Side-chain swaps in a minibinder against a cichlid AIG1-type G domain-containing protein

Target, an AIG1-type G domain-containing protein from Cichlidae, or one domain of it: SEVRVVLLGNSWSKRSSVGNFILGATVFSSEDKADLCLRVKRELKGKEIDLINTPDLLSPKISPEDLTKQVEDCVRLSAPGPHVFLLVLQPADFTEDHRQRLQMVLELFGDPSFDRSLALIMPKDKSSSSTEKYLQHPQLGDIIKKCREKLLWQKNLEQEQLLAAIDTVVKKSMREEVSSEE

Starting minibinder, 65 residues: NEEEKKKVFMYDLFYLIKLAIKFKAMGNEEIREEAMELMKELSEGNYSPEEMREKFKEFMEKLKQ

Modelled complex:
Amino acid sequence: SEVRVVLLGNSWSKRSSVGNFILGATVFSSEDKADLCLRVKRELKGKEIDLINTPDLLSPKISPEDLTKQVEDCVRLSAPGPHVFLLVLQPADFTEDHRQRLQMVLELFGDPSFDRSLALIMPKDKSSSSTEKYLQHPQLGDIIKKCREKLLWQKNLEQEQLLAAIDTVVKKSMREEVSSEE
Amino acid sequence: NEEEKKKVFMYDLFYLIKLAIKFKAMGNEEIREEAMELMKELSEGNYSPEEMREKFKEFMEKLKQ
């Protein structure tokens, strides 16, 4: 069956790089229009991955009209709902506006409790992997707590590890989704 | 104050976005457009938090009818 993954975060270039990392190919490029929601389907290790890269939905500079249209498109492309939100977070540029907007955008996608969210932390110091350090971060600490054990670090991350983490979140979500539908 | 104003605006904005998405899916472009207009008004207006809450309340009461 397919797995729908929506990339959210505070850096379009980092989300695009992570998307390419997942796909094992350069699919999202600097020449793509960063204000469009882009959907790519690929078969990876016998599983169909439906990857949705999003514009900077967390930017406080986007007009309400543009934000509404961009969210409408992303929700439509990810219907009937993402299995996983992959939160690609760069601590250096992550602000209070980003934190509030991330929570609200996830509510618009139907995951206000972060149950389907997997955080990937991408610090400038790539050797960093300290959860305790970032629990003290004014804004990221909140997100890390909400994601609980669904947390990954850029340091030494392999494609297989990321895919396995996504699969774990999917399996939990699919069991709960089936129960809810019944 | 300015922090309260930003908080009220943020919540109103995202609730209106949620309504716009819902009514577009239902095929009600009139209500979607009204939500979009209120978003623009709150964004561009120089309203106090109390004024923003009142305008939001008026919109919500209109929807119940």
């Amino acid at each position: 069956s397919e797995v729908r993954v929506v990339l959210l975060g505070n850096s379009w270039s980092k989300r695009s790089s992570v998307g390419n990392f997942i796909l094992g190919a350069t699919v999202f490029s600097s020449e793509d229009k960063a204000d469009l929601c882009l959907r790519v389907k690929r078969e990876l290790k016998g599983k169909e991955i439906d990857l949705i890269n999003t514009p900077d939905l967390l930017s406080p500079k986007i007009s309400p009209e543009d934000l509404t249209k961009q969210v409408e498109d992303c929700v439509r492309l990810s219907a009937p709902g993402p299995h996983v939100f992959l939160l690609v977070l760069q601590p250096a540029d992550f602000t209070e506006d980003h934190r509030q907007r991330l929570q609200m955008v996830l509510e618009l996608f139907g995951d206000p409790s972060f149950d389907r969210s997997l955080a990937l932390i991408m610090p400038k110091d790539k050797s960093s992997s300290s959860t305790e350090k970032y629990l003290q971060h004014p804004q990221l600490g909140d997100i890390i707590k909400k994601c609980r054990e669904k947390l990954l670090w850029q340091k030494n991350l392999e494609q297989e590890q990321l895919l396995a983490a996504i699969d774990t979140v999917v399996k939990k979500s699919m069991r709960e989704e089936v129960s809810s539908e019944e | 104050n300015e922090e309260e104003k930003k908080k009220v605006f943020m919540y109103d904005l995202f609730y209106l976005i949620k309504l716009a998405i819902k009514f577009k899916a239902m095929g009600n472009e009139e209500i979607r457009e009204e939500a979009m207009e209120l978003m623009k008004e709150l964004s561009e207006g120089n309203y106090s938090p109390e004024e923003m809450r009142e305008k939001f309340k008026e919109f919500m009461e209109k929807l119940k009818q």

The target site is helical, with a hydrophobic patch (Pro64, Leu67, Val71, Met104, Leu108) bordered by polar and charged residues, including Glu65, Thr68, Glu72, Gln100, Arg101 and Glu107. Helix 1 of the binder lies across the patch, while helix 2 meets the target between Pro64 and Glu72. All structures and binding outcomes here are computer predictions, not measurements. Each mutant is built on the working design, the best so far, and compared with it. Swapped residues always belong to the binder.

1. Phe14→Ala removes a helix 1 ring that rests against target Leu67, Arg101, Met104, Val105 and Leu108. Predicted affinity is essentially unchanged, and the swap is not kept. Ala14 reaches only Met104, which binder Leu13 now also touches. The ring apparently contributes less than its broad contacts suggest.

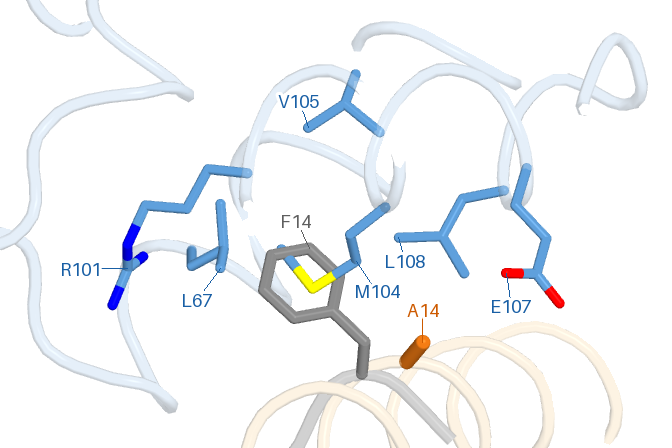
Phe14→Ala, with the old side chain gray, the new one orange, and target residues including Leu67, Met104 and Leu108 blue. Only one of the repeated predictions is pictured each time, with dashes for its possible hydrogen bonds; the discussion ignores those that don't recur across predictions.

2. Ser43→His enlarges a helix 2 residue that only grazes target Pro64. Predicted affinity rises, making this the working design. His43 lies against target Ser63 and Pro64, and some helix 1 contacts shift. The imidazole probably covers surface that serine is too short to reach.

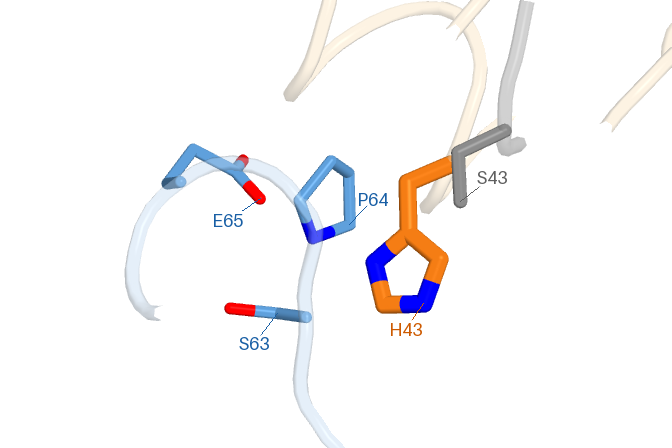
Ser43→His beside target Ser63, Pro64 and Glu65.

3. Phe14→Leu/Lys24→Gly/Arg32→Trp replaces the ring touching target Met104, Glu107 and Leu108, along with both residues salt-bridged to target Glu72. Predicted affinity falls sharply, and the mutant is set aside. Leu14 retains Met104 and Leu108, Gly24 makes no lasting contact, and Trp32 touches and hydrogen-bonds to Glu72. Lost charge pairing is a plausible cause, though glycine may also weaken helix 1.

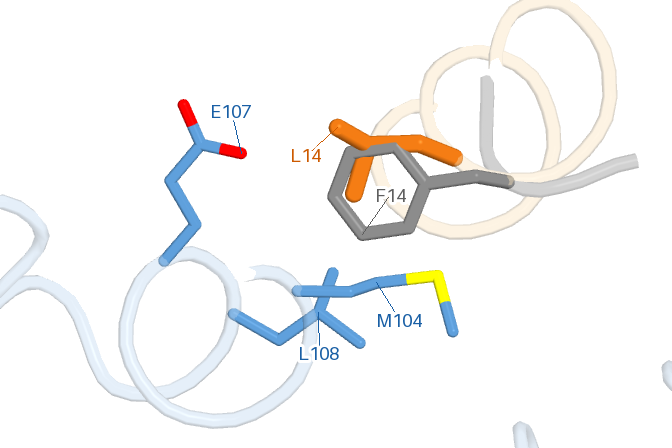
Phe14→Leu with target Met104, Glu107 and Leu108.

4. Ile17→Trp/Lys18→Arg/Ile21→Ala alters helix 1 residues that all touch target Leu108. Ile17 also meets target Pro64, Leu67 and Thr68, Lys18 pairs with target Glu107, and Ile21 reaches target Val71. Predicted affinity is much lower, so the working design stands. The mutant cannot be placed reliably on the target. Tryptophan may crowd the patch, but its effect cannot be separated from the others.

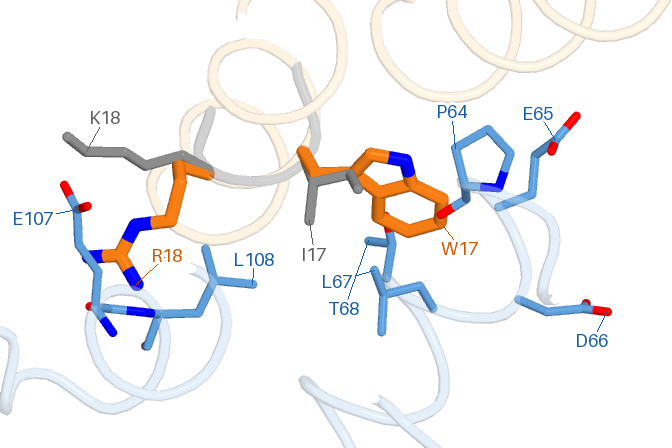
Ile17→Trp and Lys18→Arg overlaid on the earlier design's pose, near target Leu67, Thr68, Glu107 and Leu108.

5. In Met10→Leu/Ala35→Ile/Met36→Phe, the outgoing Met10 touches target Gln100, Arg101 and Met104, Met36 touches target Glu65, Thr68 and Lys69, and Ala35 has no stable target partner. Predicted affinity is higher, and all three swaps carry forward. Leu10 and Phe36 keep their predecessors' partners, while Ile35 stays off the interface. Side chains less flexible than methionine may cover the same surfaces at a smaller entropic cost, although no single swap can be credited.

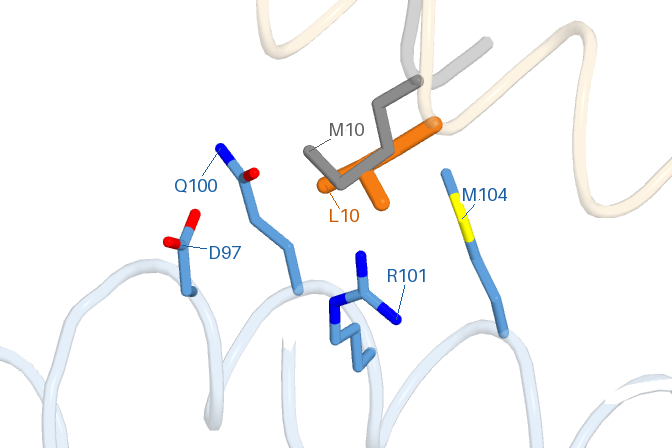
Met10→Leu among target Asp97, Gln100, Arg101 and Met104.

6. Met39→Gln puts an amide in place of a helix 2 thioether that leans on target Pro64. Predicted affinity falls steeply, and Met39 stays. No dependable bound arrangement emerges, so there are no new contacts to explain the drop.

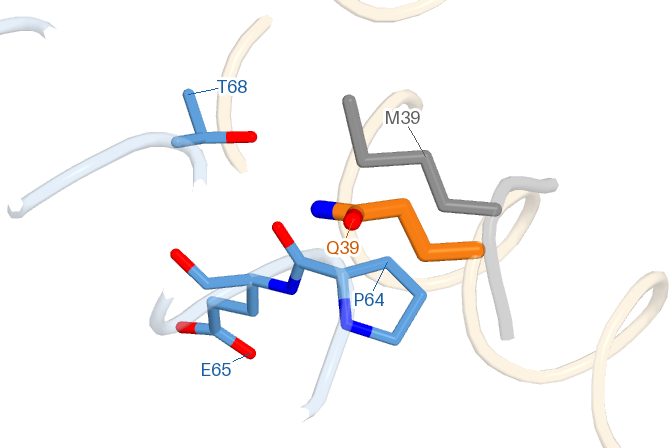
Met39→Gln superimposed on the earlier design's pose, with target Pro64, Glu65 and Thr68.

7. Phe36→Tyr adds a hydroxyl to the ring lying along target Glu65, Thr68 and Lys69. The mutant has lower predicted affinity and is dropped. Of these partners, Tyr36 holds only Thr68. The hydroxyl may keep the ring from settling against the aliphatic parts of the glutamate and lysine.

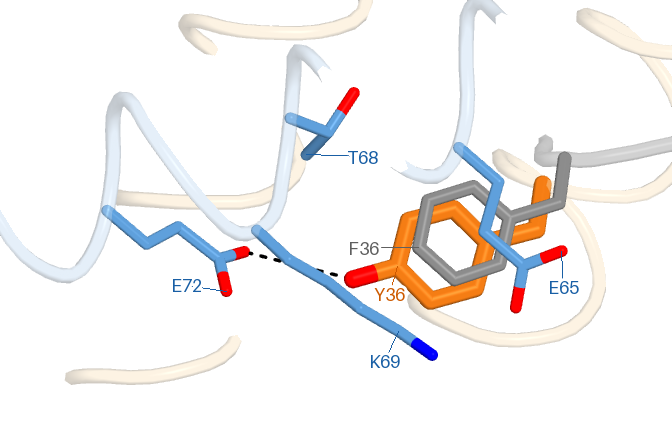
Phe36→Tyr next to target Glu65, Thr68, Lys69 and Glu72.

8. Phe14→Ala is made again, now where the ring touches target Arg101, Met104, Val105 and Leu108. Predicted affinity rises, and Ala14 enters the working design. As in mutant 1, alanine touches only Met104, and binder Leu13 gains that contact too. A small side chain may let helix 1 seat more comfortably, but the earlier neutral result suggests that the benefit depends on the swaps adopted since.

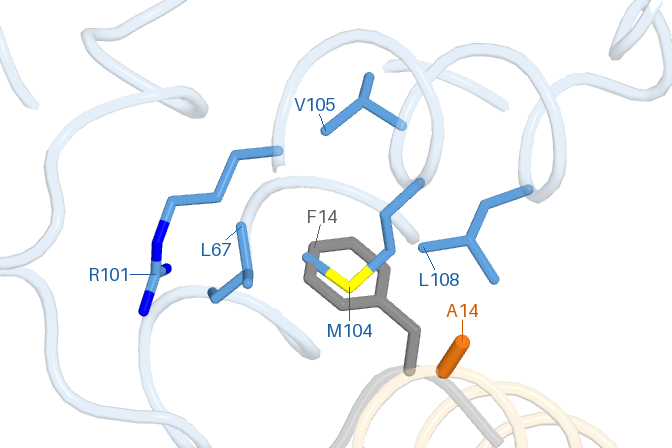
Phe14→Ala facing target Leu67, Arg101, Met104, Val105 and Leu108.

9. Glu3→Thr/Leu10→Gln/Leu13→Val changes the first half of helix 1. Glu3 sits near the like-charged target Glu96, Leu10 touches target Gln100, Arg101 and Met104, and Leu13 spans target Pro64 and Met104. Predicted affinity is far lower, and none of the swaps is retained. Thr3 has no lasting contact, Gln10 keeps only Gln100, and Val13 just brushes Met104. Lost hydrophobic packing probably outweighs any relief of charge repulsion.

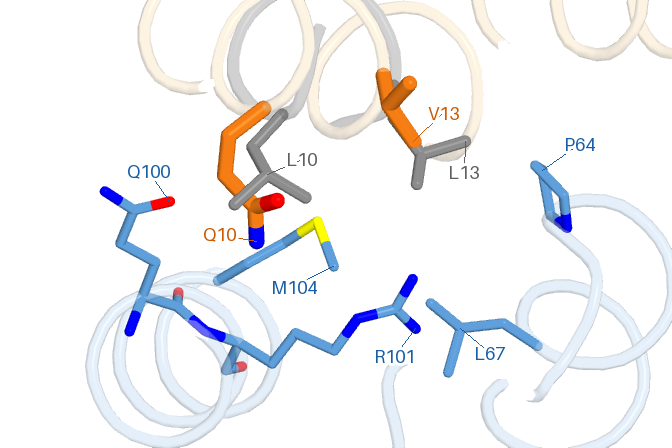
Leu10→Gln and Leu13→Val with target Pro64, Leu67, Gln100, Arg101 and Met104.

10. Leu10→Trp/Ile17→Ser/Arg32→Pro exchanges the leucine beside target Gln100, Arg101 and Met104, the isoleucine on target Leu67, Thr68 and Leu108, and the arginine paired with target Glu72. A large fall in predicted affinity leaves the working design in place. The binder's position becomes uncertain. Each swap is a possible cause: tryptophan is bulky, serine gives up nonpolar surface, and proline removes a charge and tends to disrupt helices.

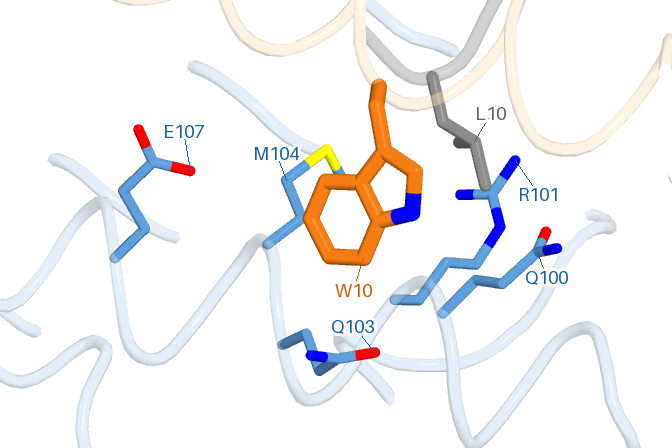
Leu10→Trp laid over the earlier design's pose, near target Gln100, Arg101 and Met104.

11. Ala14→Phe/Arg32→Lys/Phe36→Glu acts on the alanine touching target Met104, the arginine bridging to target Glu72, and the ring on target Glu65, Thr68 and Lys69. Predicted affinity falls a long way, and the mutant is discarded. Phe14 reaches target Leu67, Met104 and Val105, but binder Leu10 and Leu13 lose Met104. Lys32 scarcely meets Glu72, and Glu36 only skims Thr68. A carboxylate probably suits this acidic edge poorly, though all three swaps may contribute.

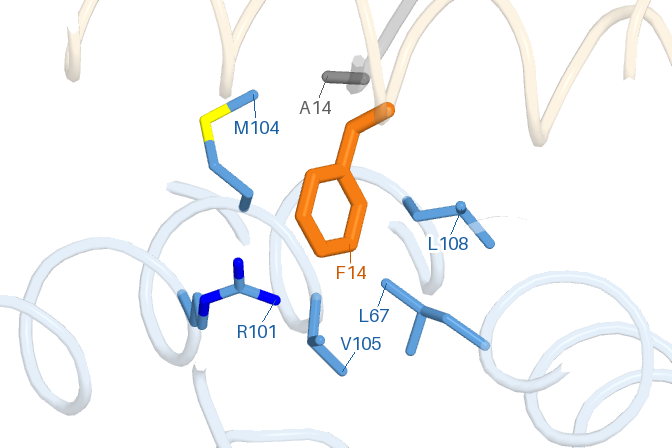
Ala14→Phe amid target Leu67, Arg101, Met104, Val105 and Leu108.

12. Asp12→Leu/Ala25→Arg/Met39→Gln changes two helix 1 residues without stable target contacts, plus the methionine on target Pro64. Predicted affinity is higher, and this mutant becomes the working design. Gln39 keeps Pro64 and hydrogen-bonds to target Thr68, while Leu12 and Arg25 remain off the interface. The hydrogen bond may help, yet the same swap fares badly in mutant 6. Glutamine therefore seems to need support from Ala14, Leu12 or Arg25, in a way the contacts do not reveal.

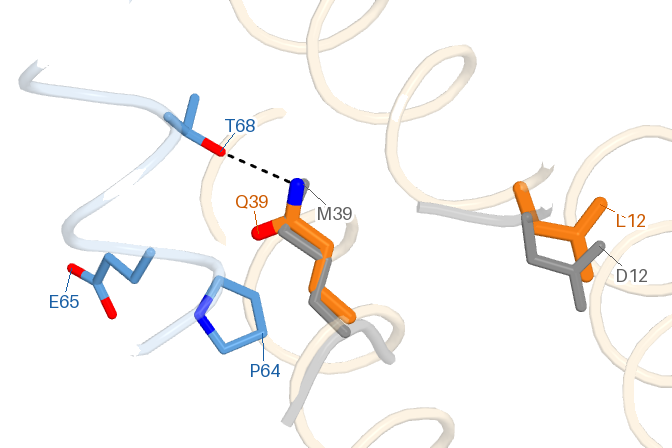
Met39→Gln and Asp12→Leu, shown with target Pro64, Glu65 and Thr68.

13. Leu13→Val/Ala14→Leu/Gln39→Ala shortens the leucine on target Pro64 and Met104, enlarges the alanine on Met104, and truncates the glutamine engaging target Pro64 and Thr68. Predicted affinity is much lower, so the swaps are not adopted. With no trustworthy placement of the binder, thinner coverage of Pro64 and the missing hydrogen-bonding group are only tentative explanations.

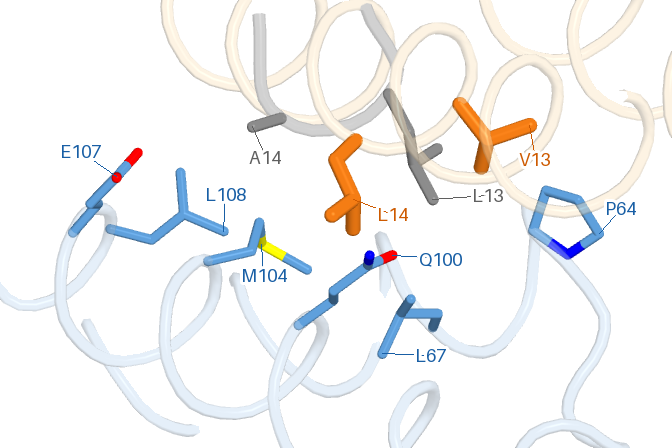
Ala14→Leu and Leu13→Val near target Pro64, Leu67, Met104 and Leu108.

14. Leu10→Pro/Ala14→Leu/Ile17→Thr runs along one face of helix 1. Leu10 touches target Gln100, Arg101 and Met104, Ala14 shares Met104, and Ile17 covers target Leu67, Thr68 and Leu108. Predicted affinity falls heavily, and the working design is unchanged. Leu14 adds target Glu107 and Leu108, but Pro10 merely grazes Gln100 and Thr17 loses Leu67. The salt bridge from binder Lys6 to target Asp97 also disappears, as does the Gln39 hydrogen bond. Proline may distort the helix, with threonine offering a poorer hydrophobic match.

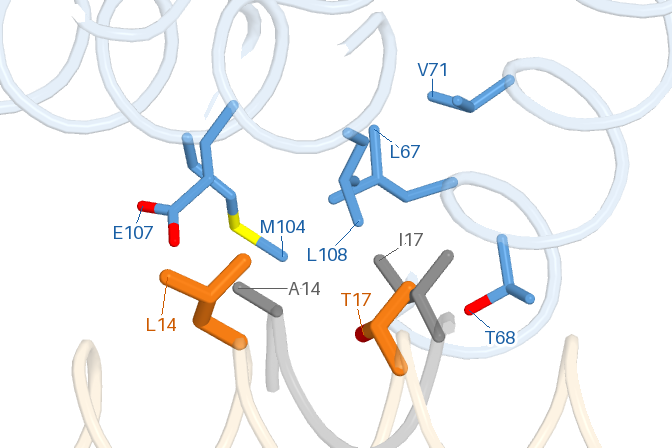
Ile17→Thr and Ala14→Leu beside target Leu67, Thr68, Met104, Glu107 and Leu108.

15. Arg32→Lys shortens the helix 2 residue salt-bridged to target Glu72 while preserving its charge. Predicted affinity is lower, and arginine is kept. Lys32 makes no persistent target contact, suggesting that this bridge needs the reach and forked geometry of arginine's guanidinium group.

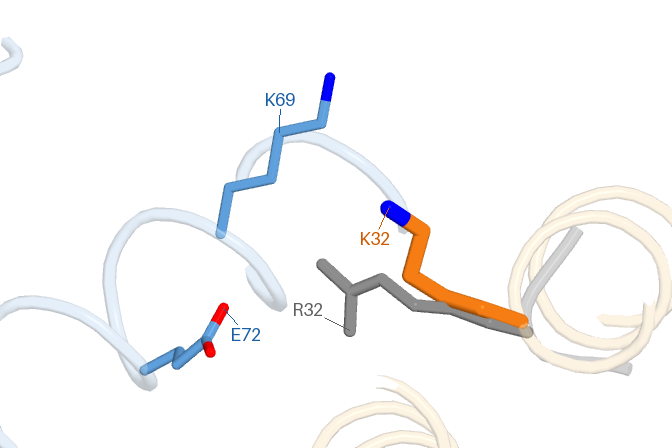
Arg32→Lys with target Lys69 and Glu72.

The best design overall is mutant 12, whose predicted affinity is far higher than that of the start and whose interface is modelled with confidence. It carries Met10→Leu/Asp12→Leu/Phe14→Ala/Ala25→Arg/Ala35→Ile/Met36→Phe/Met39→Gln/Ser43→His.

Final sequence: NEEEKKKVFLYLLAYLIKLAIKFKRMGNEEIREEIFELQKELHEGNYSPEEMREKFKEFMEKLKQ

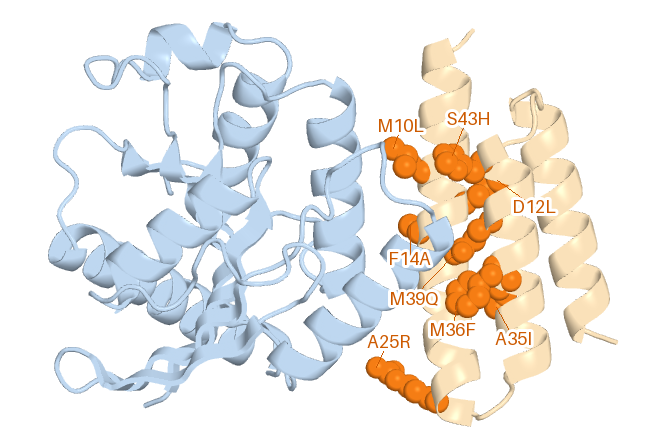
The final complex, with the target pale blue, the binder pale orange, and side chains that differ from the start as orange spheres.

On helix 1, the predictions favor an aliphatic face, with Leu10, Leu13 and Ile17 covering target Pro64, Leu67, Met104 and Leu108, although the evidence for these positions comes from combined swaps. Position 14 needs no large side chain, since alanine matches or exceeds phenylalanine depending on the background. On helix 2, they favor phenylalanine at 36 along target Glu65, Thr68 and Lys69, and histidine at 43 against target Pro64. Binder Gln39 can hydrogen-bond to target Thr68, but is favored only in the company of other swaps.

Around this core, the modelled interface pairs binder Lys6 with target Asp97, Lys18 with target Glu107, and Lys24 and Arg32 with target Glu72, and arginine is preferred to lysine at 32. The predictions disfavor tyrosine at 36, as well as combinations that remove the Glu72 salt bridges, place an acid at 36, shorten Leu13, put polar residues or tryptophan at 10 or 17, or introduce proline into the binding helices.